The surface that this binder covers on proline dehydrogenase 1 has three parts. Helices near the target's N-terminus display a long strip of nonpolar side chains edged with arginines. Several strands and their neighbouring loops and helices form a largely hydrophobic recess, and beside it lies a polar patch of arginine, lysine and aspartate. The binder is a 65-residue miniprotein with three helices and a short C-terminal tail.

Target sequence: MSLFQKSAIALARSPGVGRAMRALAARTSLARRFVGGADVAQAVRTAVRLREAHGIRASLFYLGEYVADADAIEHNTRQAMQACAALGQAGLDVHVSIDPTAIGYMRGDELGRGNARRIAAAAREASAGGRDWVVLDMEDSGLRERTCALHCELLQAGLPAGLTLQARRLGTPADLAWTIGQRTSLRLVKGAFPERALDHAGRARIDQAYLDAAAIMLSPAAREAGFLPVFGTHDDRLAGAIMALARERGWAPEAFEFEMLYGVRPDWQLALRRLGYTVRVYLPFGQDWWPYAARRIGEHPRNAWLLARSLNTEGRYFG

Starting binder: MSKNRKKLIELMKKVKDSITYSDDDEEIAKAMKELAEFMNKLSTEELKEYSEDLFEFFFQLYFPF

Predicted structure:
Amino acid sequence: MSLFQKSAIALARSPGVGRAMRALAARTSLARRFVGGADVAQAVRTAVRLREAHGIRASLFYLGEYVADADAIEHNTRQAMQACAALGQAGLDVHVSIDPTAIGYMRGDELGRGNARRIAAAAREASAGGRDWVVLDMEDSGLRERTCALHCELLQAGLPAGLTLQARRLGTPADLAWTIGQRTSLRLVKGAFPERALDHAGRARIDQAYLDAAAIMLSPAAREAGFLPVFGTHDDRLAGAIMALARERGWAPEAFEFEMLYGVRPDWQLALRRLGYTVRVYLPFGQDWWPYAARRIGEHPRNAWLLARSLNTEGRYFG
Amino acid sequence: MSKNRKKLIELMKKVKDSITYSDDDEEIAKAMKELAEFMNKLSTEELKEYSEDLFEFFFQLYFPF
């Protein structure tokens, strides 16, 4: 185990964190601020309320277990497919986010590719002319190439696939060069986890890498191709720089998106909407994952390693 | 806001920023250890009072944007 993994496990198992997790488990109402509901129907109702109240769009993400178990993989896949159908029936964007590792890549590439195709086909069938995308969540270096290949494969099959890239990766400009010429959507995030040899380091370099990637995404060629830029960040300083760049380059405020976590910085999300920008929230749904995660860490020390692995391997997103 | 709540928020931000920006596992480990040690000193009532800050912190670690 790396020093980072050991430190993440030690943090997760500390007495103060254990007491905090138990206190949080008793407070299930807090989860409703950050999670769209326990099932597809509740998540879609939350998405409808956001659209009606504020014009905020959503991307639904099922909180599935990250295991090699075939029944769990099938369940995760069907939840994403059901979300696509329910979004379409509600007249919303058919927009879901999926983690390739949750839909079969832990068990085998063929299974993961097949399941991604099933989800994207469900999204196409449910489509009614919205911004309809199955967005592949960002991957660590071990899966990046396969995830980019999957994105291309799905697009070549006429399926509505989007991609997530990490600005901190040195290789992101190369991946962008092809992607911006396609009628697709790309979510740019800073990055979940340091991979020293593959990444920029330091705030200044990573923030500049984000803005450099944003400039590629906001190019005239990207606009002409019908490419949909999505800037996944809570950082209002970066958002301000992106708004200025988009204005300078003639991108209408509605022609690209800012994306943020549901419940995180809601006043900033509303401020962006008042300024006329498209806002999308990343809207997790499923059983109350927080009470489950808190119990697993506090009651079963071995499961703290599984959570730290989730923070490290599943997540490219999780540190 | 209380002195302890401000310190907790500062330490949580330090952990998040180190994960996002650092290439030094020792720096990240130090930030995590410092947060853990401070949380060990908080009462159960303080942890309950700060539960929204704690939930948001762990949520963002799970979904880092």

All structures here are computed, as is every verdict on whether a change strengthens, weakens or preserves binding; nothing is measured. Each variant is made from, and compared with, the best design so far, called the parent sequence. Changes always refer to the binder.

The E56D substitution is predicted to reduce affinity for the target. In the binder's third helix, E56 lies against target F34. Aspartate, one methylene shorter, gives up that contact and forms a salt bridge with target R33, while the backbone of binder K48 gains a hydrogen bond to target R27. The new polar contacts apparently do not repay the lost packing, and E56 stays.

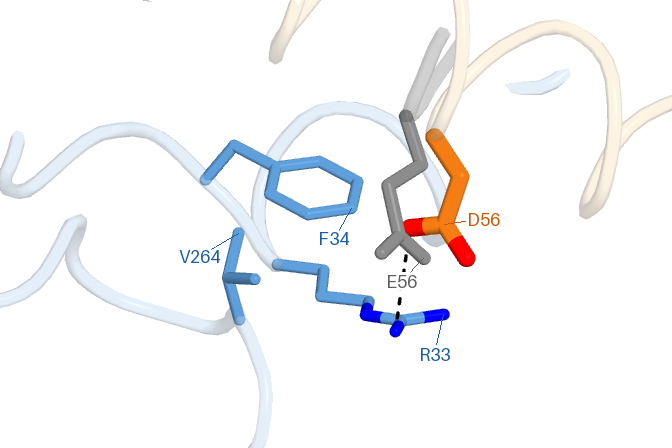
E56D beside target R33, F34 and V264, with the old side chain in gray, the new one in orange and target residues in blue. Only one of the repeated predictions is pictured each time, with dashes for its possible hydrogen bonds; the text goes by what most predictions agree on, which may be fewer bonds.

The F59M variant is set against the parent sequence, and its modelled binding is superior. Binder F59, in the third helix, touches target F34, L261, V264 and P284. Methionine keeps only F34 and P284, and the bond from binder K48 to target R27 appears again. The contacts do not readily explain the gain, though a flexible chain may fit here with less strain than a ring. F59M is carried forward.

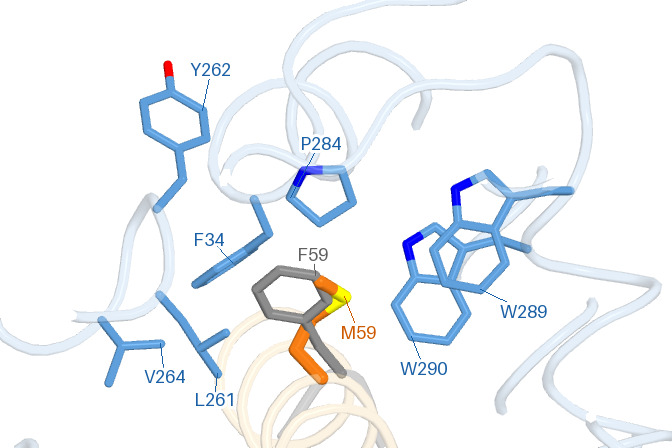
F59M among target F34, L261, V264 and P284.

D17Q/Y21F/F58V is expected to render the binder far less potent than the parent sequence. In the first helix, Q17 loses the salt bridge that aspartate makes with target R203. Binder F21 preserves the ring packing of tyrosine but, lacking the hydroxyl, loses hydrogen bonds to target K190, R203 and D207. In the third helix, V58 reaches only target W290, where phenylalanine also meets V17, M21 and L24. Any of these losses could contribute, and the variant is dropped.

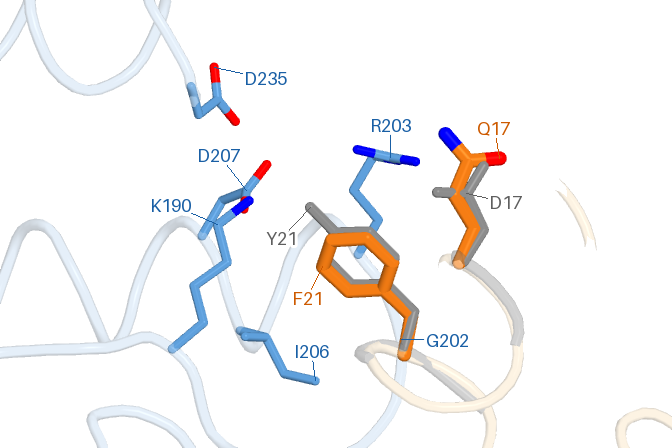
Y21F and D17Q with target K190, R203, I206 and D207.

With Q60H/Y62W/F65V, predicted binding suffers greatly. At the end of the third helix, H60 moves from target V264 to H234 and L261, and W62 keeps target W289 while exchanging W290 for L307. The binder's terminal F65 occupies the recess, where valine no longer reaches target R187 or H234. An underfilled recess is a plausible cause, although the two helix changes may share the blame. None is kept.

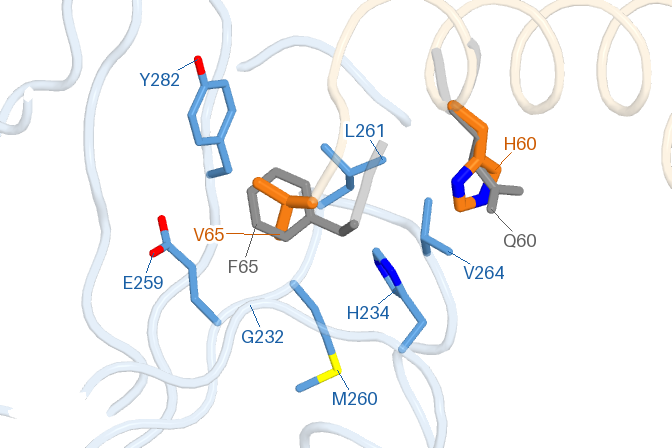
F65V and Q60H with target H234, L261, V264 and Y282.

The F65M substitution is neutral with respect to computed affinity. Methionine loses target R187 and picks up V189, while retaining G232, H234, E259, M260, L261 and Y282. This suggests that a long nonpolar side chain can serve in the recess without being aromatic. With no clear gain, the parent sequence keeps F65.

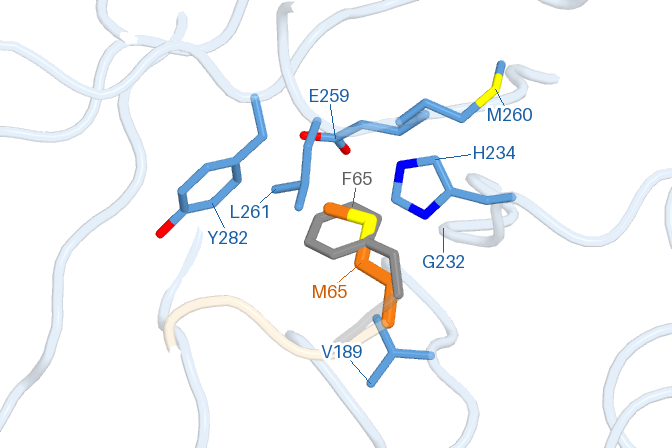
F65M with target V189, H234, L261 and Y282.

Set against the parent sequence, S51N/L61I/P64L/F65H is far inferior in predicted binding. In the parent, binder S51 hydrogen-bonds to target R27, binder L61 has no consistent partner, and the tail rests P64 on target G191 and A192, with its last residue in the recess. The variant cannot be placed reliably on the target, so its contacts offer no explanation. Losing proline's rigidity or burying a polar histidine might unsettle the tail, but that is conjecture. The changes are discarded.

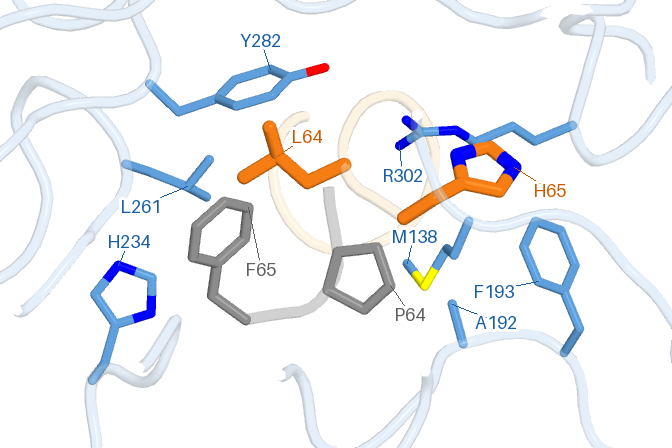
F65H and P64L, laid onto the parent's pose, near target A192, F193, H234 and Y282.

D25F/N40G/F63M is predicted to leave the binder less potent. At the start of the second helix, F25 adds target F4 and P194 to the L3 contact of aspartate, but binder E26 and A29 lose their hold on target L3. At the other end, G40 keeps a backbone bond to target R19 but forfeits asparagine's packing against P15 and its hydrogen bond to the G16 backbone. In the tail, M63 loses target L63. These scattered losses seem to outweigh the added nonpolar contact, and the parent sequence stands.

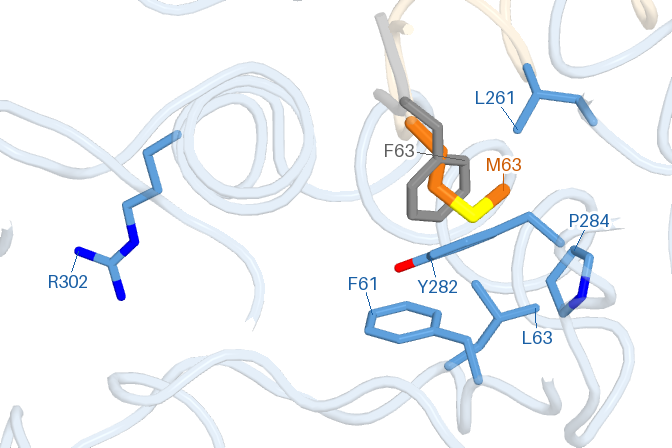
Binder change F63M among target F61, L63, L261, Y282 and P284.

In the case of D17I/N40H/S51D/L54V, modelled binding suffers severely. Binder I17 gives up the salt bridge to target R203, and binder Y21 loses its hydrogen bond to the same arginine. H40 still lies against target P15 but no longer bonds to the G16 backbone. D51 replaces a hydrogen bond to target R27 with a salt bridge and meets L24 and L30, while binder V54, like leucine, only grazes the target. The lost polar bonds, or a carboxylate placed beside leucines, could be responsible. Nothing is carried forward.

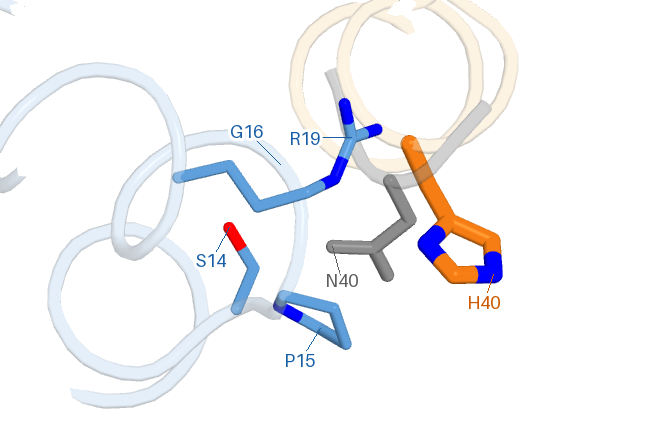
N40H beside target S14, P15, G16 and R19.

The Y21F/N40H/Y62F/F63I substitutions sharply reduce predicted affinity. No dependable model of this complex emerges, so only the parent's contacts can be read. There, binder Y21 hydrogen-bonds to the polar patch, N40 bonds to the backbone of target G16, Y62 lies against target W289 and W290, and binder F63 sits in the recess. Y21F and N40H have each appeared in another much weaker variant, which casts suspicion on them without isolating either. The set is rejected.

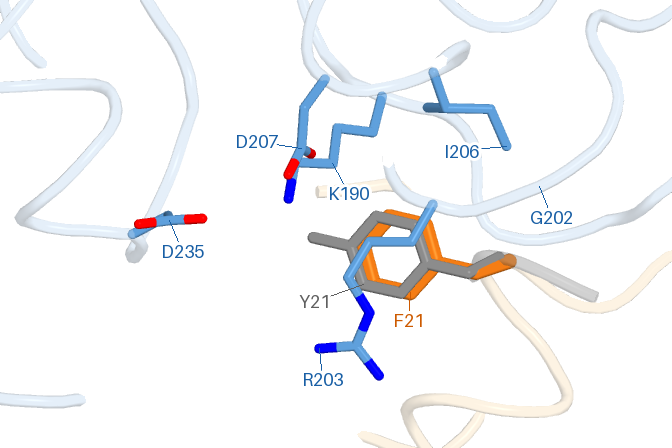
Y21F with target K190, G202, R203 and D207.

The D25E variant is compared with the parent sequence, and its computed binding is about the same. Aspartate touches target L3, whereas the longer glutamate lies against both L3 and F4 and hydrogen-bonds to their backbone. Binder Y62 meanwhile trades target W289 for L306. Bonds near the end of the target chain may be worth little more than the bonds to water they replace. The parent sequence is unchanged.

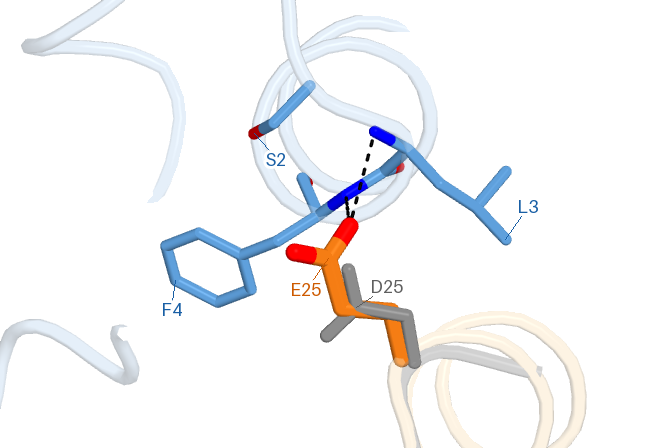
D25E beside target S2, L3 and F4.

T44D/S51L/F55M is expected to make the binder more potent. All three changes lie in the third helix. D44 forms a salt bridge with target R19, which threonine hardly reaches. L51 exchanges serine's hydrogen bond to target R27 for packing against A23, L24, R27 and L30. Binder M55 keeps target L24, A31, F34 and W290, losing V35. An acid at the charged edge and a leucine on the nonpolar strip both look well matched, though no single change can be credited. All three enter the parent sequence.

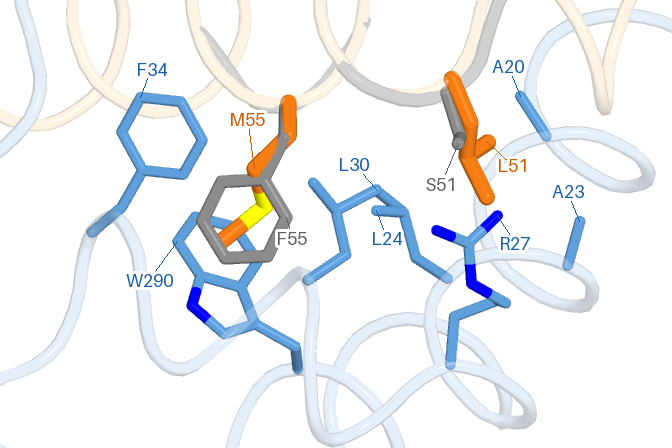
F55M and S51L with target A23, L24, R27, L30 and F34.

As for D23N/M32F/K33N, predicted binding is essentially unaffected. In the loop after the first helix, N23 stays on target A201 and touches R196 instead of bonding to it through the backbone. In the second helix, F32 meets the same target residues as methionine, namely F4, S7, A8 and L11, and binder position 33 has no lasting contact either way. The larger ring seems to be tolerated without adding anything, and the changes are not adopted.

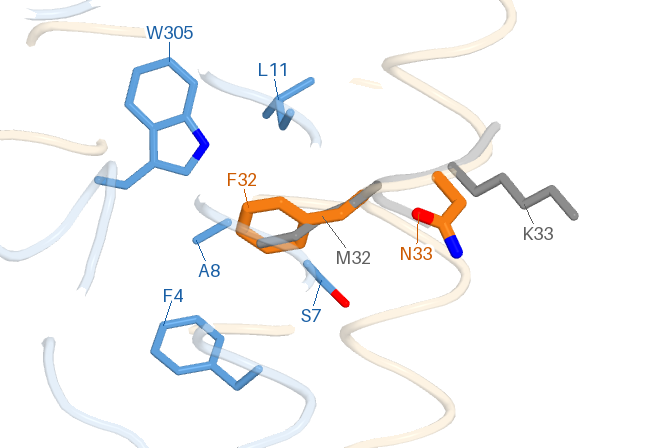
M32F and K33N with target F4, S7, A8 and L11.

The F65M substitution, made in the updated parent sequence, is again neutral for modelled affinity. Methionine loses target R187, keeps the other contacts in the recess and adds a backbone-to-backbone hydrogen bond with target K190. The repeat suggests that neither the ring nor its contact with R187 is essential. F65 remains.

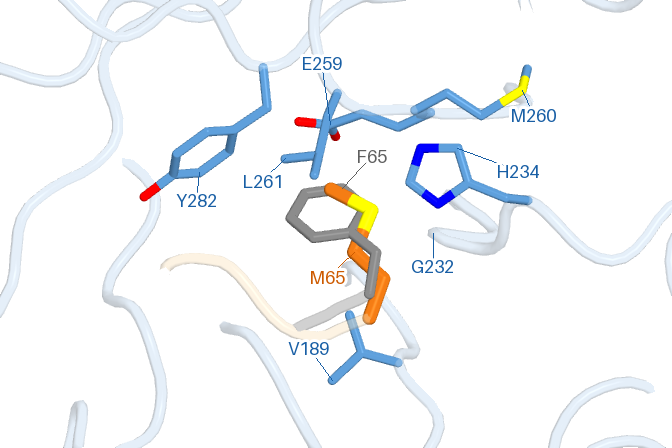
F65M among target G232, H234, E259, M260 and Y282.

When I19L/D25E/L61V/Y62A is set against the parent sequence, its predicted binding is superior. In the first helix, L19 retains isoleucine's contacts with target F4 and R168 and adds both packing and a backbone hydrogen bond with F193. Nearby, the backbone of binder S22 gains a bond to target R168, and binder E25 again engages the backbone of target L3 and F4. In the third helix, V61 finds target I297, where leucine has no steady partner, and A62 rests on target A293 in place of tyrosine's W289 and L306. Smaller side chains may let this helix end seat more comfortably. Since D25E alone is neutral in an earlier parent, the gain more likely involves the other changes. All four are kept.

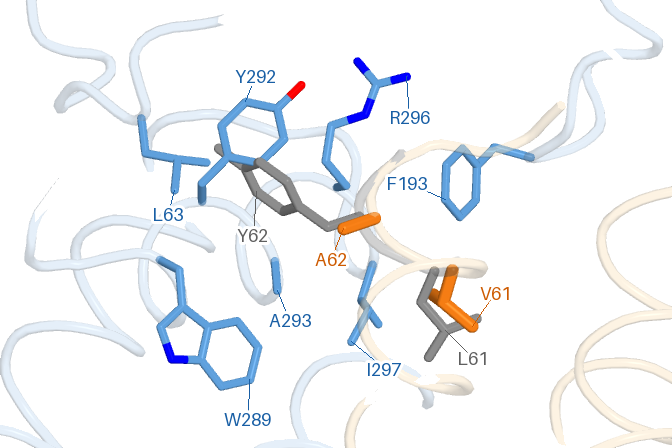
Y62A and L61V with target W289, Y292, A293 and I297.

F58I is predicted to leave the binder about equally potent. Phenylalanine touches target V17, M21, L24, W289 and W290, while isoleucine keeps only M21. The contacts do not explain why so much packing can go at so little cost. The result hints that the earlier D17Q/Y21F/F58V penalty owes more to its lost polar bonds, although valine is smaller still and the parent differs. F58 is retained.

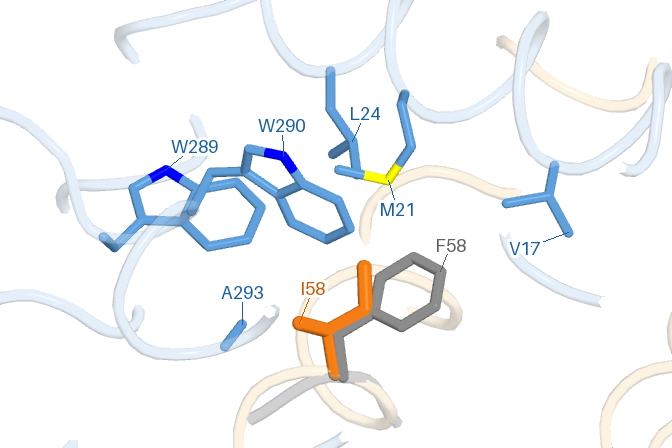
F58I among target V17, M21, L24, W289 and W290.

With E25D/M55F/V61L, which restores three starting residues, computed binding suffers. Binder D25 still touches target F4 but loses L3 and the backbone hydrogen bonds. F55 adds target L30 to methionine's contacts, and binder L61 meets target I297 as valine does. Elsewhere, binder S22 loses its bond to target R168, and binder L51 loses target A20. The bulkier residues may shift the seating of the third helix, but their effect cannot be separated from that of the shorter acid. The parent sequence stands.

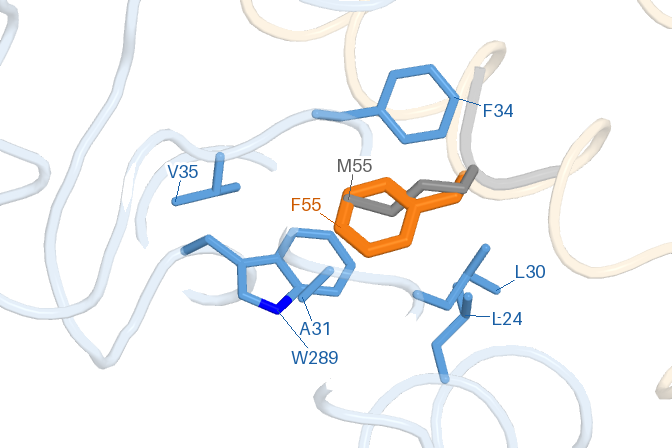
M55F with target L24, L30, A31, F34 and W289.

The best design overall therefore carries I19L/D25E/T44D/S51L/F55M/F59M/L61V/Y62A. It is predicted to bind far better than the starting binder, and its interface is modelled with confidence.

Final binder: MSKNRKKLIELMKKVKDSLTYSDDEEEIAKAMKELAEFMNKLSDEELKEYLEDLMEFFMQVAFPF

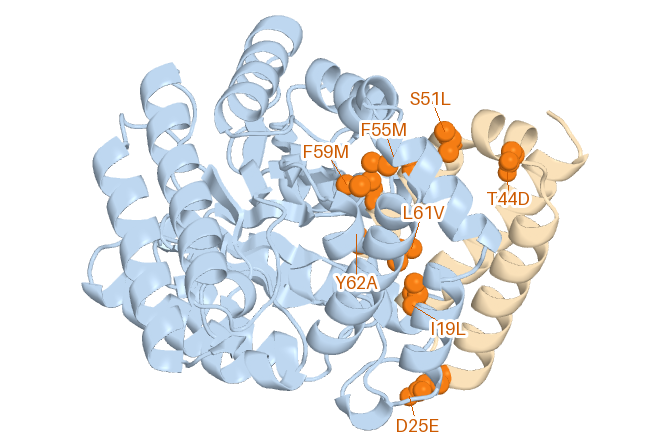
The whole final complex, with the target in pale blue, the binder in pale orange and side chains that differ from the start as orange spheres.

Along the target's N-terminal helices, the predictions favor nonpolar side chains flanked by polar ones. Binder M32, L35, M39, L51, M55, F58 and M59 cover the strip, while D44 and E52 pair with target R19 and R33, and binder N40 bonds to the target backbone. Single changes support methionine over phenylalanine at binder position 59 and glutamate over aspartate at 56. D44, L51 and M55 are favored as a group, as are L19, E25 and the small V61 and A62. Position 58 tolerates isoleucine, and position 32 appears to accept phenylalanine.

At the polar patch, the predictions favor keeping binder D17 opposite target R203 and the hydroxyl of binder Y21 within reach of target K190 and D207. In the recess, they favor a binder tail of F63, P64 and a large nonpolar residue at 65, either phenylalanine or methionine. Variants that strip the polar bonds from positions 17, 21 or 40, replace F63, or put valine or histidine at 65 are all predicted to bind more weakly, so these changes are best avoided, although each is seen only in combination with others.